How does a small protein grip an exposed β-strand flanked by helices? Backbone groups along the strand need hydrogen-bond partners, nonpolar side chains need cover, and the surrounding charges must be accommodated. That was the problem posed to a 93-residue minibinder by a universal stress protein from Culicoidibacter larvae.

The target sequence: MEVLTMKNMYKHVIVGIDGSDQADKAFQKAIRIARESDATLYIVSALQFVSDSDFMYTTMDVGITPLVTDSSDASYQALDARKELANDLAEQASRAGVAKAVVIVDFDDPKQLLIDTVDKHEDAVIVLGATTKKTFERFMVGSVAQHVVNNAPCDVLIVK

The starting binder: SLYFLAGIGDGYKFDPYLTIVKDKDGNLRQFVYVSPRDPSDTPEELEKRRKLLEKLLTEEQKEALKKAYEKGDRIEMAEIAYKIAEEILKKYQ

Here is the predicted structure of the unmutated complex.
């Protein structure tokens, strides 16, 4: 009897990573789901081009995409750093018992990269943290999560 | 350690870089990334990798990767890459 298992529920578990505490919570939940479903875990992280405004960076209080203002060496250094971060997470997932882990890092809008990754894969689940906001408020569904819920062809799990 | 390194995207709009590593616990990890060309991927290095892949991949595998790439289907590419990596590892274990 297989009534109490998540086996074969999802073939693909996609988790968005931005280095925040909320993304870490989402990552841990994604590991659990992938392990229990015997699914491949896809660790997805988008590098965005952002303005050089110091104000924007000082008000972002989570591990965000590194500033990329040059299309040559700086962009590739940021990409390599993000690959290293994502590789560490993939190793962590492997140690936790996830059989297959995949890292996807690209220059893109995070909500668009997530949607493009799962396009036509209805047997997937996207796992996301609820917000990157550091206030006394405990929960707020951010714009990336709202967009993904509205547009993904698969299940979406928002982790508080 | 790195067991398999494949840059297959010469001529593609994005350059899929399929990397297989075995971690300290013996588990395989697969990277699929889509990026502008990496500075370390000179034309000469890309050609060396292409020639290696032609020796290691069947025509069916190459066509499947090309089709998945043209669709932009990163999940399908990763699935194909993992199967290829498993076959290579069985052959050389």

Every structure, and every judgment that binding rose, fell or held steady, was computed rather than measured.

At the start, the binder's second strand paired with the target strand around V103, while its third helix lay alongside. Each candidate was built on the best design so far, which I'll call the reference. Residues belong to the binder unless I assign them to the target.

## Candidate 1: S35->T

We began in the second strand, where S35 had no steady target contact. The computed verdict on S35->T was unchanged binding. Threonine's extra methyl group offered more surface, and the residue rested against target K83, but apparently that was too little to matter.

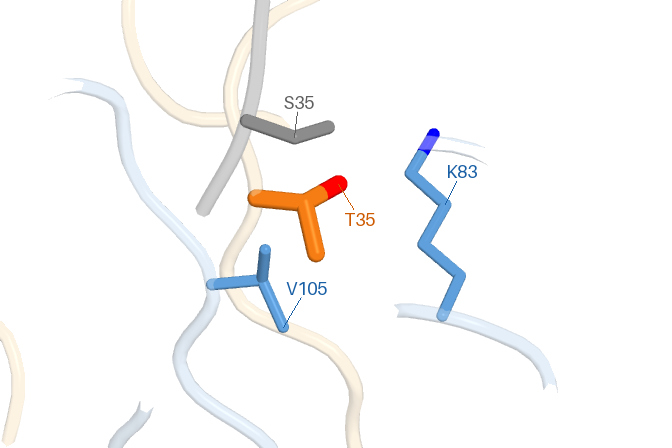
S35->T, with the old side chain in gray, the new one in orange, and target K83 and V105 in blue. Each close-up shows one of several predicted models, with close polar atoms joined by dashes; only those that persist from model to model count as bonds in the text.

## Candidate 2: N27->L

N27, earlier in that strand, also lacked a lasting partner. The binder with N27->L was predicted to be comparable to the reference. R29 gained a hydrogen bond to the backbone of target S94, but the leucine itself found nothing to hold, which probably explains the tie.

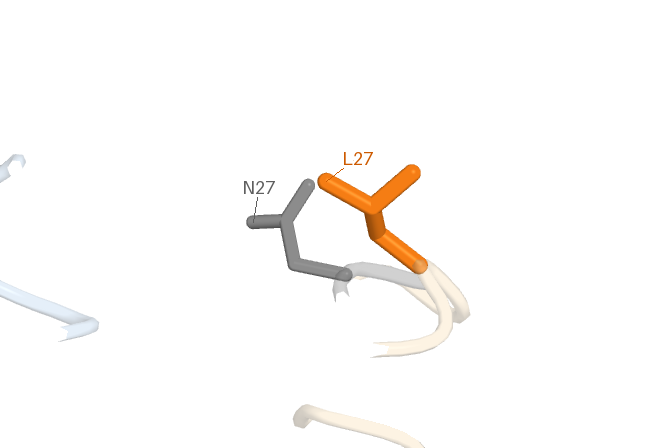
N27->L, with no target residue near enough to draw.

## Candidate 3: S35->T and D38->N

S35->T returned alongside a swap at D38, a loop residue near the like-charged target D80. The pair was judged likely to be neutral for binding. T35 met target K83 and V105, and N38 grazed target Y76 and D80, while Y33 lost its contact with target K83. Small gains and losses may have cancelled.

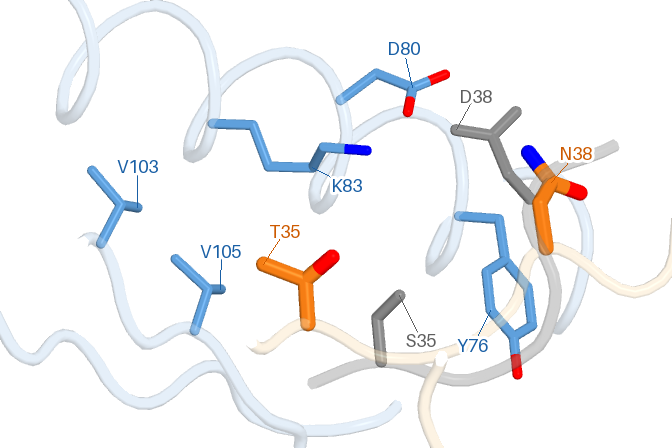
S35->T and D38->N, with target Y76, D80, K83, V103 and V105.

## Candidate 4: D10->G

D10 sat in a loop without a regular target partner. With D10->G, binding was expected to stay level. Glycine only brushed target M60, suggesting that this position contributed little either way.

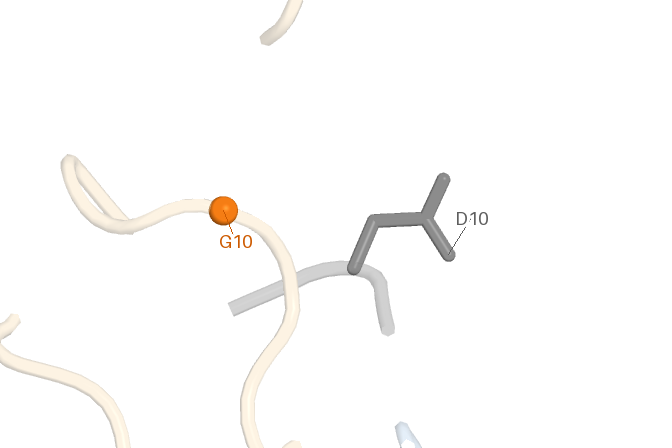
D10->G, with no target residue within drawing range.

## Candidate 5: R29->L and D73->N

R29, in the second strand, leaned on target S94, while loop residue D73 lay against target H121 and hydrogen-bonded to it. Introduced together, these swaps impaired predicted binding. L29 still reached target S94, but N73 merely skimmed target D119 and H121, and E79 left target H12. The lost hydrogen bond was a plausible cause, though this pair alone could not assign blame.

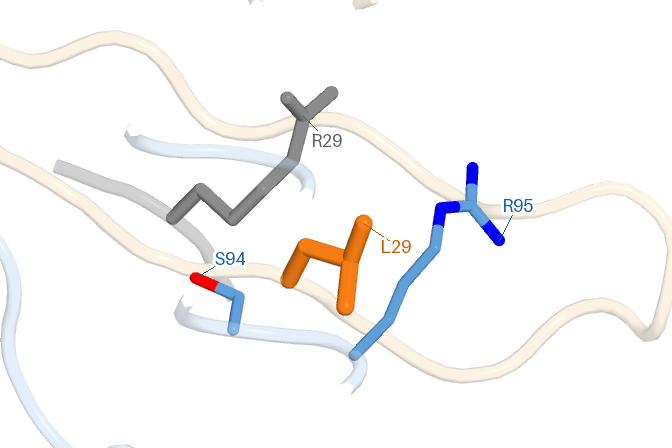
R29->L beside target S94 and R95.

## Candidate 6: V34->Y

V34, in the second strand, scarcely reached target V105. For V34->Y, the modelled verdict was no real change. Tyrosine covered target V102 and I104, and its backbone hydrogen-bonded to target V103 and V105. S35 also met target K83, while E79 lost target H12. The contacts did not explain why this richer interface earned nothing.

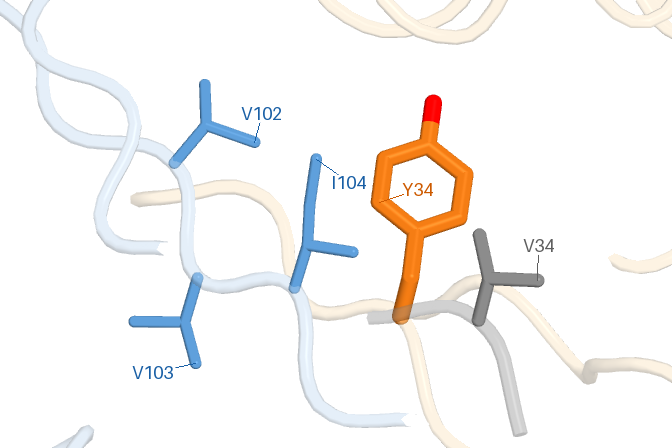
V34->Y with target V102, V103 and I104.

## Candidate 7: R29->S and I75->T

R29 touched target S94, and I75, in the third helix, nestled among target H12, Y42, T117 and H121. The binder with both swaps was predicted to be far weaker than the reference. It could not be placed reliably on the target. A smaller, polar threonine might suit that largely aromatic pocket poorly, although serine could also have contributed.

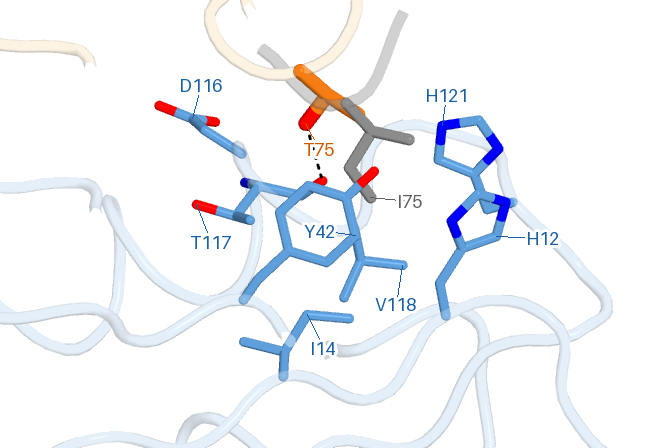
I75->T, with target residues including H12, Y42, T117 and H121.

## Candidate 8: R29->L and R37->S

Two arginines were replaced here: R29, against target S94, and loop residue R37, just grazing target Y76. The combination was predicted to be detrimental. Neither replacement held a steady contact. D73 slipped off target H121 and sat near the like-charged target D119, and E79 lost target H12. I would infer a wider disturbance, attributable to neither swap alone.

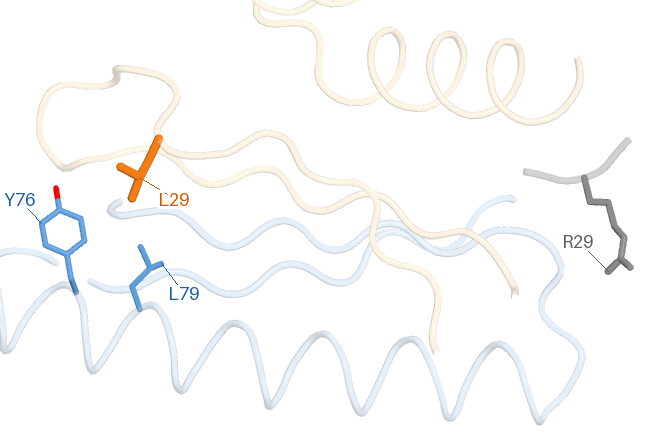
R29->L, in a view that includes target Y76 and L79.

## Candidate 9: D73->N

Now D73, the hydrogen-bond partner of target H121, was changed by itself. With D73->N, binding was expected to decrease. Asparagine bonded to target D119 instead. Elsewhere, K24 approached the like-charged target R95, D38 drew away from target D80, and E79 lost target H12. Aspartate's carboxylate seemed the better partner for the histidine, and this swap could account for candidate 5's decline.

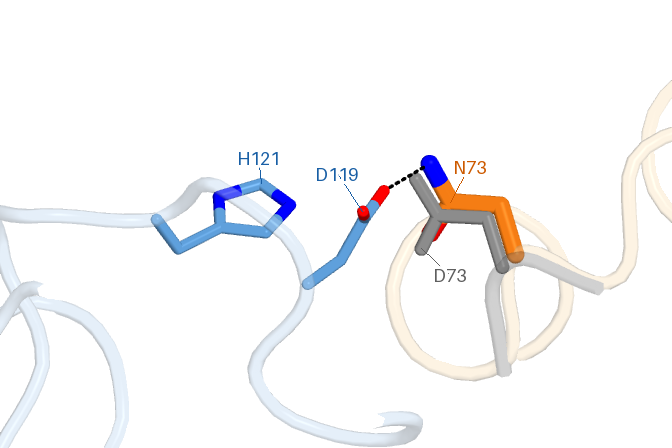
D73->N with target D119 and H121.

## Candidate 10: D38->K and A78->I

D38 faced target D80, and A78, in the third helix, sat on target V102. When introduced into the binder, these swaps weakened modelled binding. Yet K38 touched target Y76 and formed a salt bridge with target D80, I78 reached target Y42, V102 and I104, and R29 paired with target E91. Repulsion may have outweighed those gains, since K38 neared target K83 and D73 neared target D119. Crowding at position 78 was another possibility.

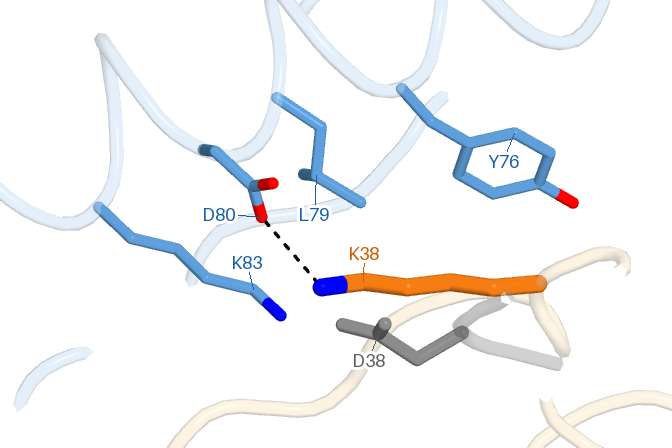
D38->K among target Y76, L79, D80 and K83.

## Candidate 11: I75->V and A78->Y

These swaps shortened I75, in its pocket by target H12 and Y42, and enlarged A78, over target V102. The computed verdict was greatly reduced binding. No trustworthy bound arrangement emerged. Valine may have underfilled the pocket, or tyrosine may have wedged the helix away.

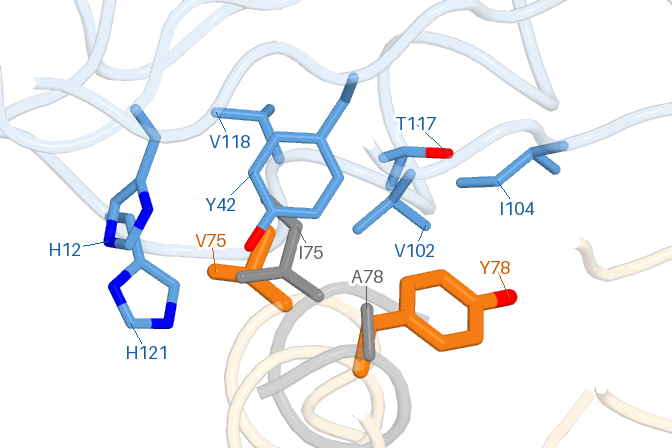
I75->V and A78->Y, with target residues including H12, Y42, V102 and H121.

## Candidate 12: D23->Y and E79->Q

D23, in the first strand, had no stable partner, while E79, in the third helix, rested on target H12. This binder came out weaker than the reference in the prediction. Y23 reached target E91 and Q79 kept the histidine contact, so packing offered no explanation. Removing two negative charges might have mattered.

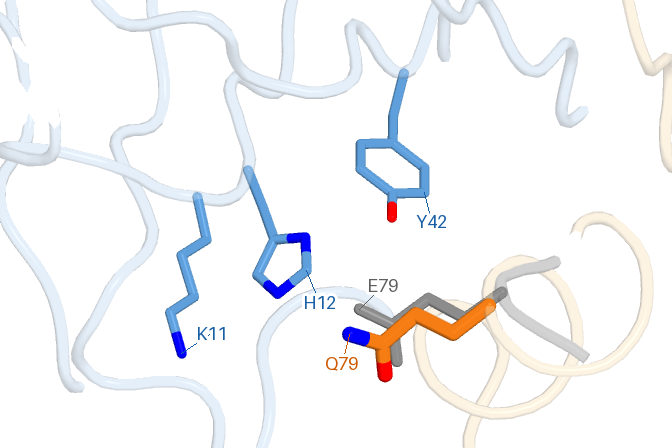
E79->Q with target K11, H12 and Y42.

## Candidate 13: R37->E and I75->Q

R37 lightly touched target Y76, and I75 occupied the pocket lined by target H12, Y42, T117 and H121. These swaps were computed to be highly detrimental. The binder's position was too uncertain for contacts to be read. All three candidates replacing I75 had now behaved this way, suggesting a need for isoleucine's shape and nonpolar bulk, although each carried a second swap.

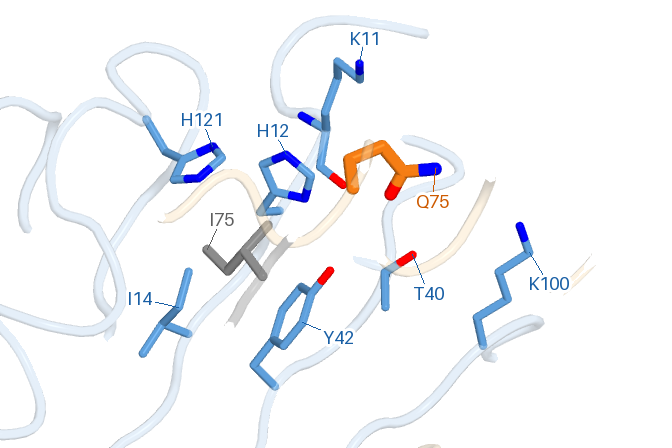
I75->Q laid onto the earlier pose, with target residues including H12, I14, Y42 and H121.

## Candidate 14: Q30->P and G72->N

The reference was still the starting design, in which strand residue Q30 skimmed target A101 and loop residue G72 skimmed target D116. With both swaps, binding was expected to increase, and this candidate became the reference. P30 had no steady contact and N72 remained marginal, but P36 gained target V105 and I75 gained target I14. Both swaps restrict backbone freedom, so either might have helped seat its neighbours.

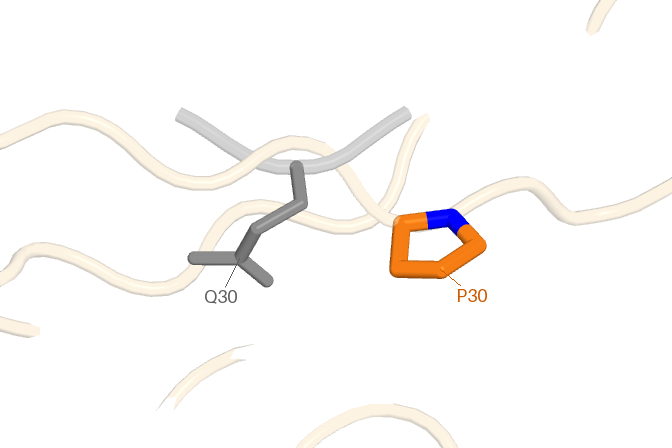
Q30->P, with no target residue close enough to appear.

## Candidate 15: E76->D

In the reference carrying P30 and N72, helix residue E76 just reached target H121. Introducing E76->D improved predicted binding, and the swap was kept. Aspartate, equally charged but one carbon shorter, made the same faint contact. D25 formed a salt bridge with target R95, as in the starting design, while I75 lost target I14. The local contacts left the gain unexplained.

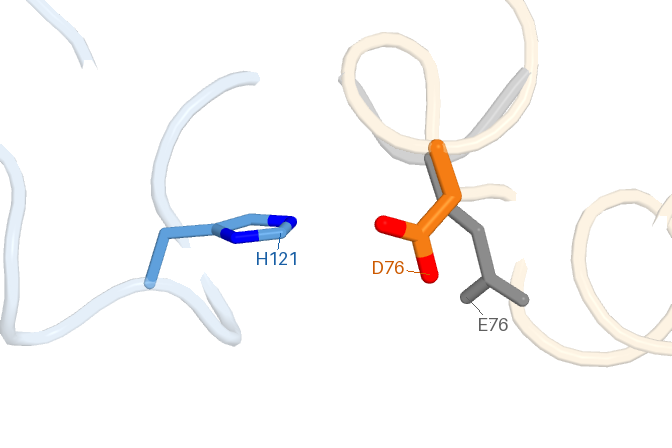
E76->D beside target H121.

## The overall picture

The best design carried Q30->P, G72->N and E76->D. It was predicted to bind far better than the start, with a confidently modelled interface.

Its sequence: SLYFLAGIGDGYKFDPYLTIVKDKDGNLRPFVYVSPRDPSDTPEELEKRRKLLEKLLTEEQKEALKKAYEKNDRIDMAEIAYKIAEEILKKYQ

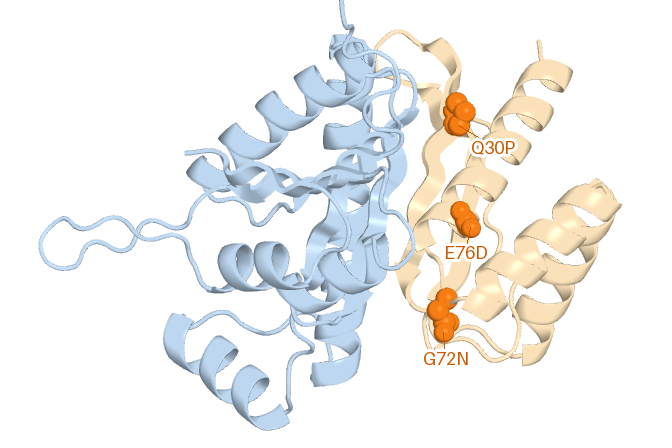
The final complex, with the target in pale blue, the binder in pale orange, and side chains that differ from the start as orange spheres.

So what did this target want? The predictions favored a paired strand, with the backbones of V32 and V34 bonded to target V103 and V105, and the rings of F31, Y33 and P36 covering nearby surface. Beside it, they favored a helix placing isoleucine at 75 in the histidine-and-tyrosine pocket, with small A78 and aromatic Y82 over target V102.

Around that core, the favored design used charged side chains: D25 for target R95, D73 for target H121, R74 for target D106, and E79 for target K11 and H12. The clearest thing to avoid was asparagine at 73. Replacing I75 or R29, enlarging A78 and neutralizing E79 were also disfavored, though only ever in paired swaps. Extra contacts alone did not ensure better predicted binding. The gains came at the margins, from proline at 30 together with asparagine at 72, and from a shorter acid at 76.